# Nanobody design review: a short-chain dehydrogenase/reductase

The surface under review joins the N-terminal segment of the target with neighbouring helices and loops, mixing charged side chains with a few hydrophobic ones. The target is a short-chain dehydrogenase/reductase (SDR) from Alphaproteobacteria, and the binder is a 120-residue nanobody.

Target sequence: MPREQKRVLITGAGSGIGRALAIEAANLGMSVAICGRRKSALEATGDLIDARRRPLVISADITIAADRRRIADHIRDKWGALDVLVNNAGVIAGGPLEHVHDDALDRIFQTNVIGPIALTRDLMPLLAVARPSRIVNIGSVFGDIPYPGFSVYSASKFAMRGFSIALRRECERNGISVTYAAPRATKTDAADAFADLIVRSRMQLESPDRVAERIWRAVINGDDSVYPSGPERIYILIQRTFPRLIDWALRRQALSSAG

Starting nanobody: QVQLVESGGGMVQPGGSLRLSCAASGFTSSLYIMSWVRRAPGKGPEWVSDIPGVFGRTWYADSVKGRFTISRDNAKNTLYLQMNSLKPEDTALYYCARLRRTASGKPVHWGQGTQVTVSS

Predicted starting complex, target first:
Amino acid sequence: MPREQKRVLITGAGSGIGRALAIEAANLGMSVAICGRRKSALEATGDLIDARRRPLVISADITIAADRRRIADHIRDKWGALDVLVNNAGVIAGGPLEHVHDDALDRIFQTNVIGPIALTRDLMPLLAVARPSRIVNIGSVFGDIPYPGFSVYSASKFAMRGFSIALRRECERNGISVTYAAPRATKTDAADAFADLIVRSRMQLESPDRVAERIWRAVINGDDSVYPSGPERIYILIQRTFPRLIDWALRRQALSSAG
Amino acid sequence: QVQLVESGGGMVQPGGSLRLSCAASGFTSSLYIMSWVRRAPGKGPEWVSDIPGVFGRTWYADSVKGRFTISRDNAKNTLYLQMNSLKPEDTALYYCARLRRTASGKPVHWGQGTQVTVSS
């Protein structure tokens, strides 16, 4: 039903990939709702969208049960159904494991894993009304290739990949599909969380707009997964079949990055 | 590079008809909402009609509903506006537009426009 109005909720839409996903969803003609903790950042996203298609703004923290209920109530009251849920909200964190305090550990898993899973559960009735409907889970290449200095972050993204695959199989005959997207670092991410990794590995950054375009194209095509078009696809295959080659390559990289 | 080139404008009497064309290049126009926008003398832009890309429905401004028909030929990557029962107030410079914005702030893409003049 490609001509029908599609209603989409995007979490973490105040910046980065989430913002780009919201803007591109509007470009494609969807009715958009955006959610995140900072209302001003969400309004800034709305300002980048055509005024006739300005999104519904829901300031909410997905880790708080009352906030998840409020999100569901808003979508039900406004639309009565939900065609697409994009779970993009997340915290990017790096550093040695011994420096990860209990509060940070809890926040990472609440934001990256528990919140999105609970929100998906709470929105399932609305997704069911709109069938065929779709859940899009934004992971990371680190949900496929764990990297030193990102052990907790990688663990959280592996959890979301596992959730996505299992849920896809669970919902396959019920008219609810699941897409897992594994983007690489974007230019927005580089200033904050990945700066050291970018220098050490010479990582190529991708614009959030290109990531959003690729994800939405995959959703339109009905794809189960979305990976970067570069060598990461091959590297992921190697990690899954011959992980010792990845170990060897990372040891060589560490030796060349003395310090 | 995105380019939009309008054609088909001209002078016509009240009650007449014109068909505008917009040739798109540098992108697949069938994926996106495409629009006709007009600017009458001394006035700001007025959105006339939208044709959906992948999602949505055709939309018309109240001032043109029932008289104008937007259509698209995906094989030619070309947008059309059929204008019937033209009125003097339809006199304007007509643009086609791609309604695609980005997080980097790229603007809506416009063509150069084609003039439509409705007068006796």

Every structure and every effect on binding here is a computational prediction, with nothing measured. Numbering runs sequentially along each chain and follows no antibody scheme. Each round makes several swaps in the template, the best design so far, and is judged against it.

## Round 1

The swaps V54→Y + F55→I sit in CDR2 of the starting nanobody, whose placement is too uncertain to assign contacts. They are expected to lower affinity. Moving the aromatic ring back one position leaves the placement unresolved, so the cause is unclear.

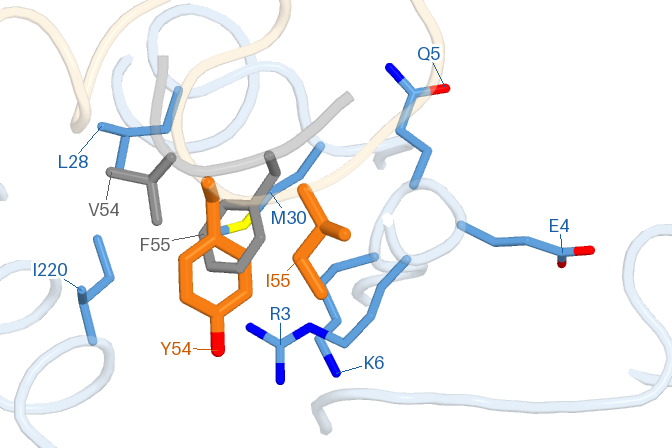
F55→I and V54→Y near target R3, E4, L28 and M30, with old side chains gray, new ones orange and target residues blue. Only one of the repeated predictions is pictured each time, with dashes for its possible hydrogen bonds; the discussion ignores those that don't recur across predictions.

## Round 2

G53→Q + F55→Y + T102→K adds polar groups to CDR2 and a positive charge to CDR3. With these swaps, the binder may well bind less avidly, by prediction. Neither version docks reliably enough to show why.

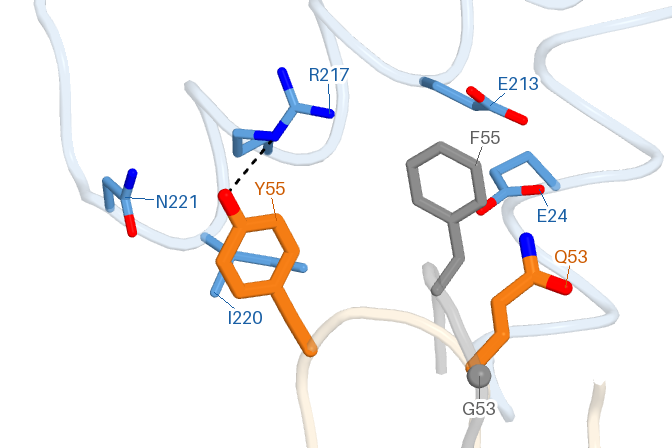
F55→Y and G53→Q near target E24, E213 and R217, with the old binder laid onto the new pose.

## Round 3

F55→D + G56→A + S104→G trades a CDR2 ring for an acid, enlarges its neighbour and loosens CDR3. The computed effect on binding is negative. Lost hydrophobic surface could contribute, but there are no dependable contacts to check.

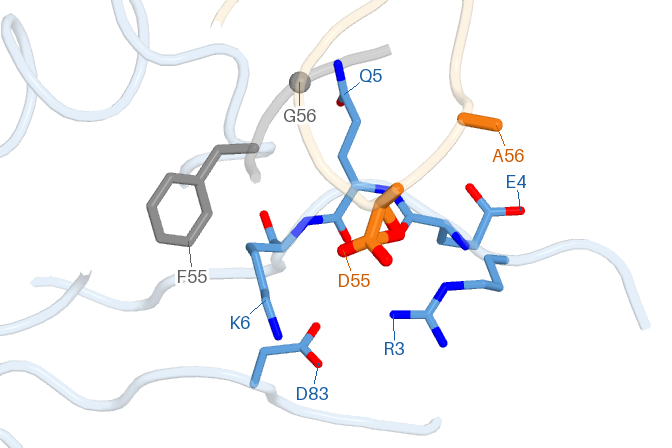
F55→D and G56→A near target R3, E4 and K6, with the old binder laid onto the new pose.

## Round 4

P52→Y + R101→A + T102→R replaces the CDR2 proline and shifts a CDR3 arginine along by one. This is expected to lower affinity. The placement is again too doubtful to interpret, and the starting design remains the template.

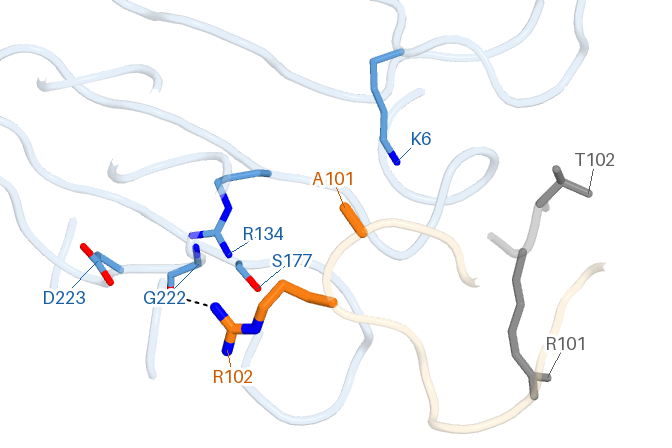
R101→A and T102→R near target K6, R134 and D223, with the old binder laid onto the new pose.

## Round 5

L31→F + K106→Y puts rings into CDR1 and CDR3, at positions with no established partners. With them, the binder is predicted to bind more avidly, and it becomes the template.

The nanobody now has a defined pose, with F31 against target R217 and I220, while Y106 makes no lasting contact. A phenyl ring suits an isoleucine and the aliphatic stem of an arginine, so F31 is the likelier contributor, though the swaps are not tested apart.

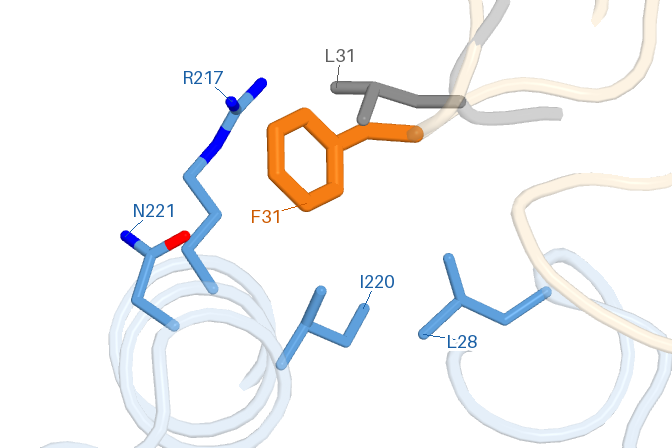
L31→F near target L28, R217 and I220.

## Round 6

R101→Y + A103→V + Y106→K reworks CDR3. In the template, R101 lies against target I49 and D50 and has a backbone hydrogen bond with target N27. Binder A103 has one with target D209, and Y106 has no steady partner. The predicted effect on binding is strongly positive, and all three swaps are carried forward.

Y101 keeps the arginine's contacts, V103 keeps its bond and adds packing against target A20, and the restored K106 stays free. Elsewhere, binder V54 and R100 lose their packing with target I220 and E213 respectively, and binder S104 loses its bond to target D209. The ring and the branched valine may fit this partly nonpolar patch better, but the contacts hardly explain so large a gain.

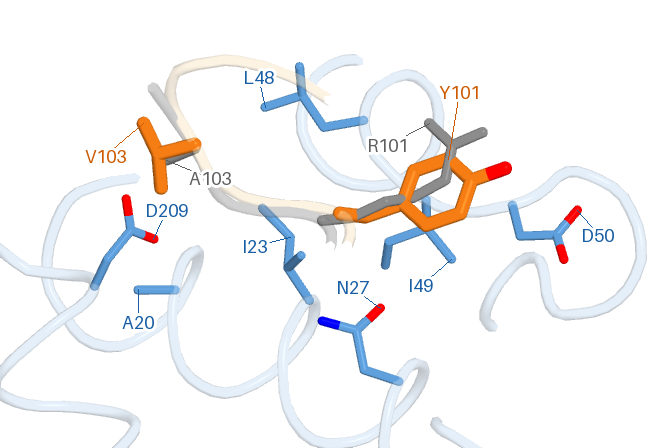
R101→Y and A103→V near target A20, N27, I49 and D209.

## Round 7

F31→Y + I33→R + S104→N alters CDR1 and CDR3. Template F31 nestles among target L28, E213, W216 and R217, I33 rests on target N27, and S104 grazes target D209. The swaps are expected to lower affinity sharply.

The pose becomes uncertain. A hydroxyl or a long charged side chain may be hard to accommodate where CDR1 packs closely.

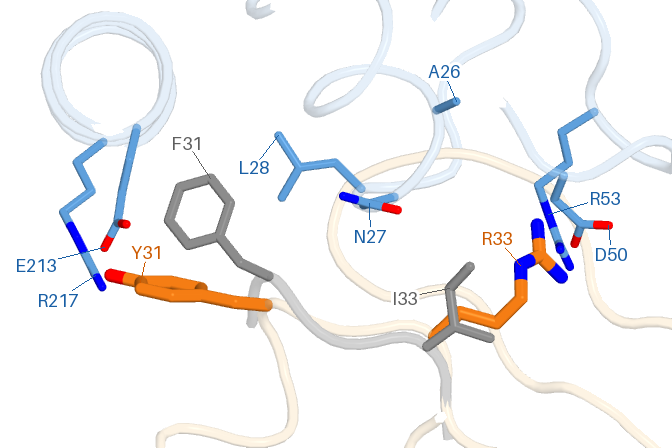
F31→Y and I33→R near target N27, L28 and R217, with the variant laid onto the template's pose.

## Round 8

P52→I + G56→D + R57→T falls within CDR2. Template P52 touches target G29 and R53, and both P52 and G56 have backbone hydrogen bonds with target R3. G56 also pairs with the backbone of target E4, while R57 skims target Q5 and R53. The modelled binder may well bind far less avidly.

No clear placement survives. Proline restricts a backbone and glycine permits unusual turns, so replacing both plausibly distorts the loop.

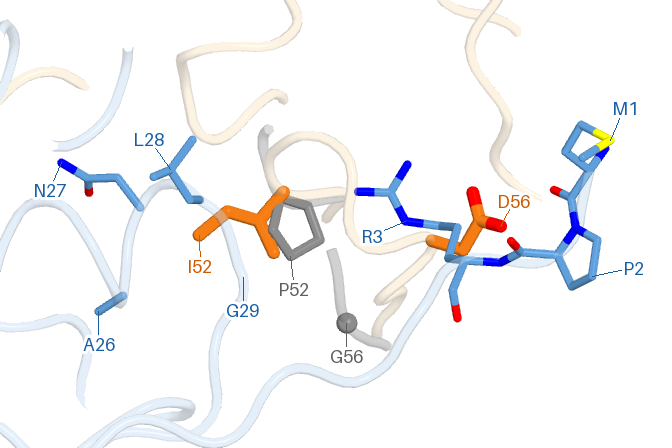
P52→I and G56→D near target R3, N27 and G29, with the variant laid onto the template's pose.

## Round 9

P52→A + G53→P + Y101→N moves the CDR2 proline onto a position that bonds backbone to backbone with target N27. It also removes the CDR3 ring beside target I49 and D50. The computed effect is strongly negative.

The variant cannot be placed reliably. Proline may bend CDR2 unfavorably, and asparagine offers less packing surface than tyrosine.

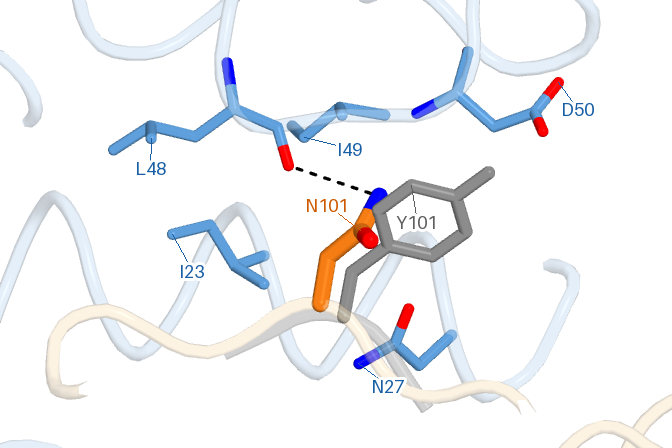
Y101→N near target N27, I49 and D50.

## Round 10

P52→A + L99→V + V103→P changes the same CDR2 proline and two CDR3 residues. Template L99 has no regular target contact, whereas V103 meets target A20 and D209. The swaps are expected to lower affinity greatly.

The pose is again unresolved. Proline has no amide hydrogen and could disrupt the backbone bond with target D209, although P52→A may matter as much.

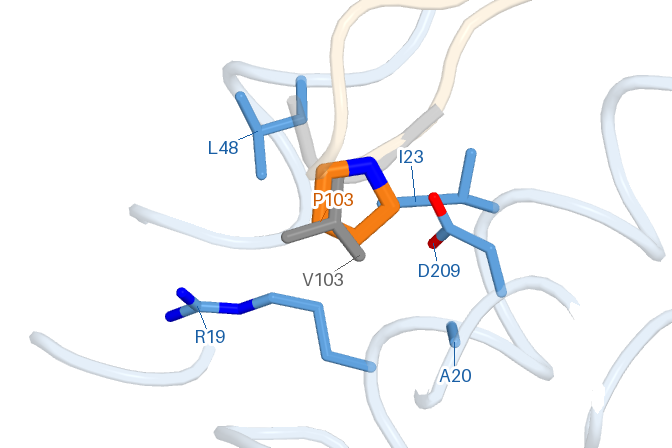
V103→P near target A20, I23 and D209.

## Round 11

G53→P + K106→P stiffens CDR2 at its backbone bond to target N27, and CDR3 at a position off the interface. With both prolines, the binder is predicted to bind far less avidly.

P53 touches target L28 and has a backbone bond with target R3 in place of the N27 pairing, while P106 stays free. Binder F31, I51 and P52 lose contact with target R217, R3 and R53 respectively, suggesting a disturbance that spreads beyond the swapped sites.

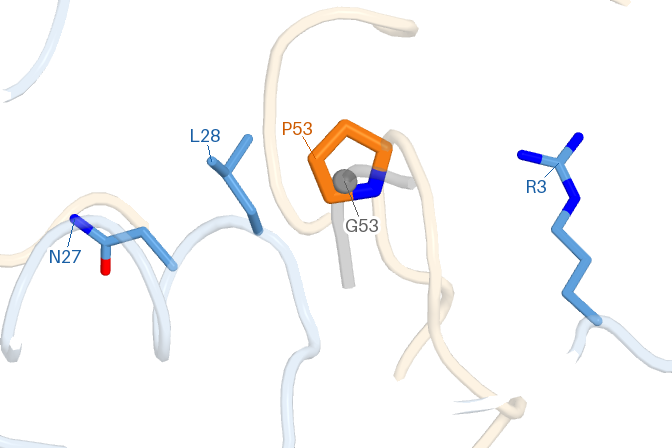
G53→P near target R3, N27 and L28.

## Round 12

S29→F + S30→I + L99→V makes CDR1 more hydrophobic and trims a CDR3 side chain. Of the old residues, only S30 reaches the target, brushing its L28. The predicted effect is positive, and this variant becomes the template.

I30 lightly touches target L28 and I220, while F29 and V99 have no steady partners. Such small contact changes explain little, so the benefit may lie in loop shape.

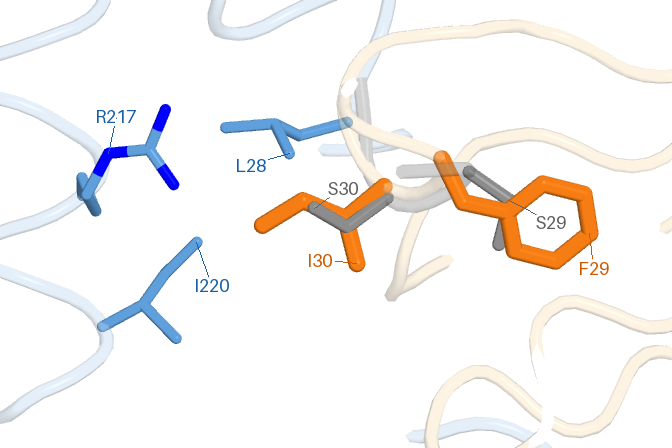
S30→I and S29→F near target L28, R217 and I220.

## Round 13

W59→Y + V103→N changes a CDR2 ring lying on target R52 and the CDR3 valine beside target A20 and D209. The pair is expected to leave affinity roughly intact, and the template stays.

Y59 reaches target R52 and R53. N103 loses the valine's packing but keeps the backbone bond with target D209. Either that packing is dispensable or Y59 compensates.

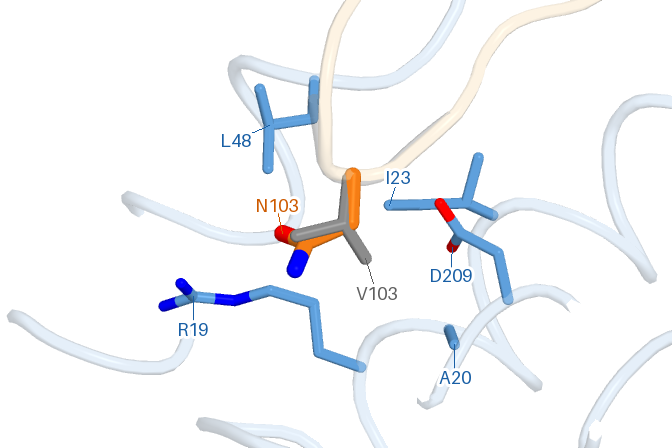
V103→N near target R19, A20 and D209.

## Round 14

F55→V + Y101→R removes a ring from each of CDR2 and CDR3. Template F55 spans target E4, K6, L28, G29 and M30, and Y101 engages target N27, I49 and D50. The binder may well bind much less avidly, according to the prediction.

V55 keeps its backbone bonds but stops packing against target L28. R101 moves to target L48, and binder V103 loses its packing with target A20 and its bond with target D209. Arginine made the tyrosine's contacts before round 6, so this apparent CDR3 shift probably depends on the surrounding sequence.

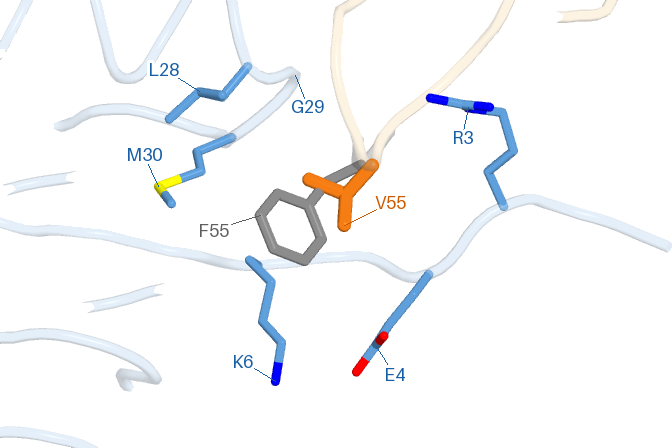
F55→V near target E4, K6, L28 and M30.

## Round 15

G56→I + R57→G + Y101→W replaces the CDR2 glycine bonded to target R3 and E4, strips its lightly engaged neighbour, and enlarges the CDR3 ring on target I49 and D50. The computed effect is strongly negative.

W101 adds contacts with target A26 and R53, and binder V54 gains target I220. I56 presses on target P2 and R3 without the glycine's hydrogen bonds, and G57 has no steady partner. Binder F31 loses target E24 and E213, and I51 loses target R3. Extra packing seemingly cannot repay these losses.

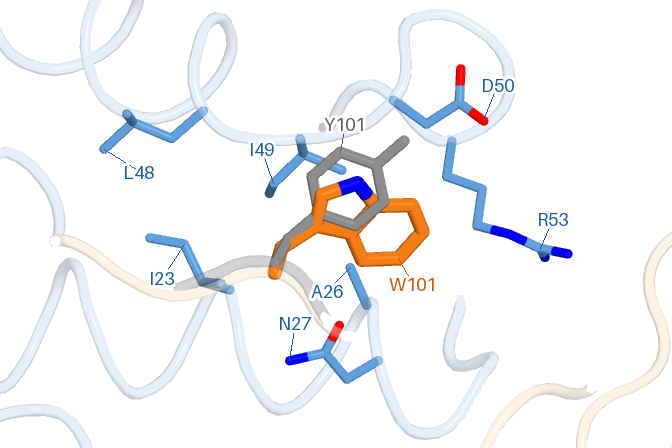
Y101→W near target A26, N27, I49, D50 and R53.

## The resulting design and what the target wants

The best design is the round 12 template, carrying S29→F + S30→I + L31→F + L99→V + R101→Y + A103→V. It has a confidently modelled interface and is predicted to bind far better than the start.

Final sequence: QVQLVESGGGMVQPGGSLRLSCAASGFTFIFYIMSWVRRAPGKGPEWVSDIPGVFGRTWYADSVKGRFTISRDNAKNTLYLQMNSLKPEDTALYYCARVRYTVSGKPVHWGQGTQVTVSS

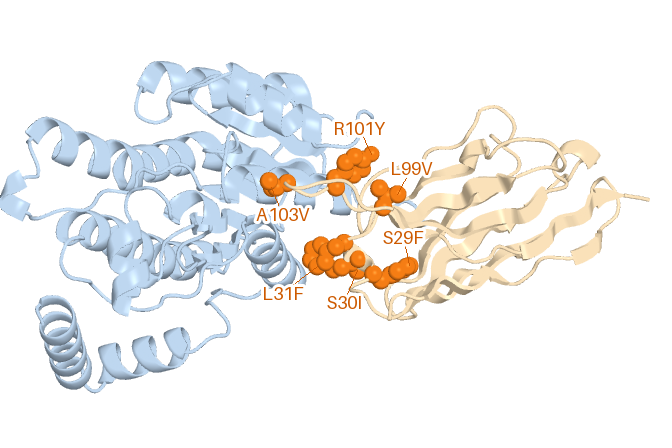
The final complex, with the target pale blue, the binder pale orange and side chains that differ from the start as orange spheres.

The predictions favor a CDR2 that keeps P52, G53, V54, F55 and G56, forming backbone hydrogen bonds with target R3, E4, N27 and L28. In CDR1 they favor phenylalanine at 31, among target E24, L28, E213 and R217, with hydrophobic residues at 29, 30 and 33. In CDR3 they favor tyrosine at 101 and a residue at 103, such as valine, that preserves the backbone bond with target D209. Binder R100, never varied, forms salt bridges with target E24 and E213, and either tryptophan or tyrosine at 59 can cover target R52. Binder D50 sits near target D50, a possible repulsion that remains untested.

Because swaps always come in groups, the cautions are inferences. The predictions disfavor proline at binder 53 or 103, replacement of P52, F55 or G56, and added polarity at 31 and 33. They also give no support to adding bulk at the cost of the CDR2 backbone bonds.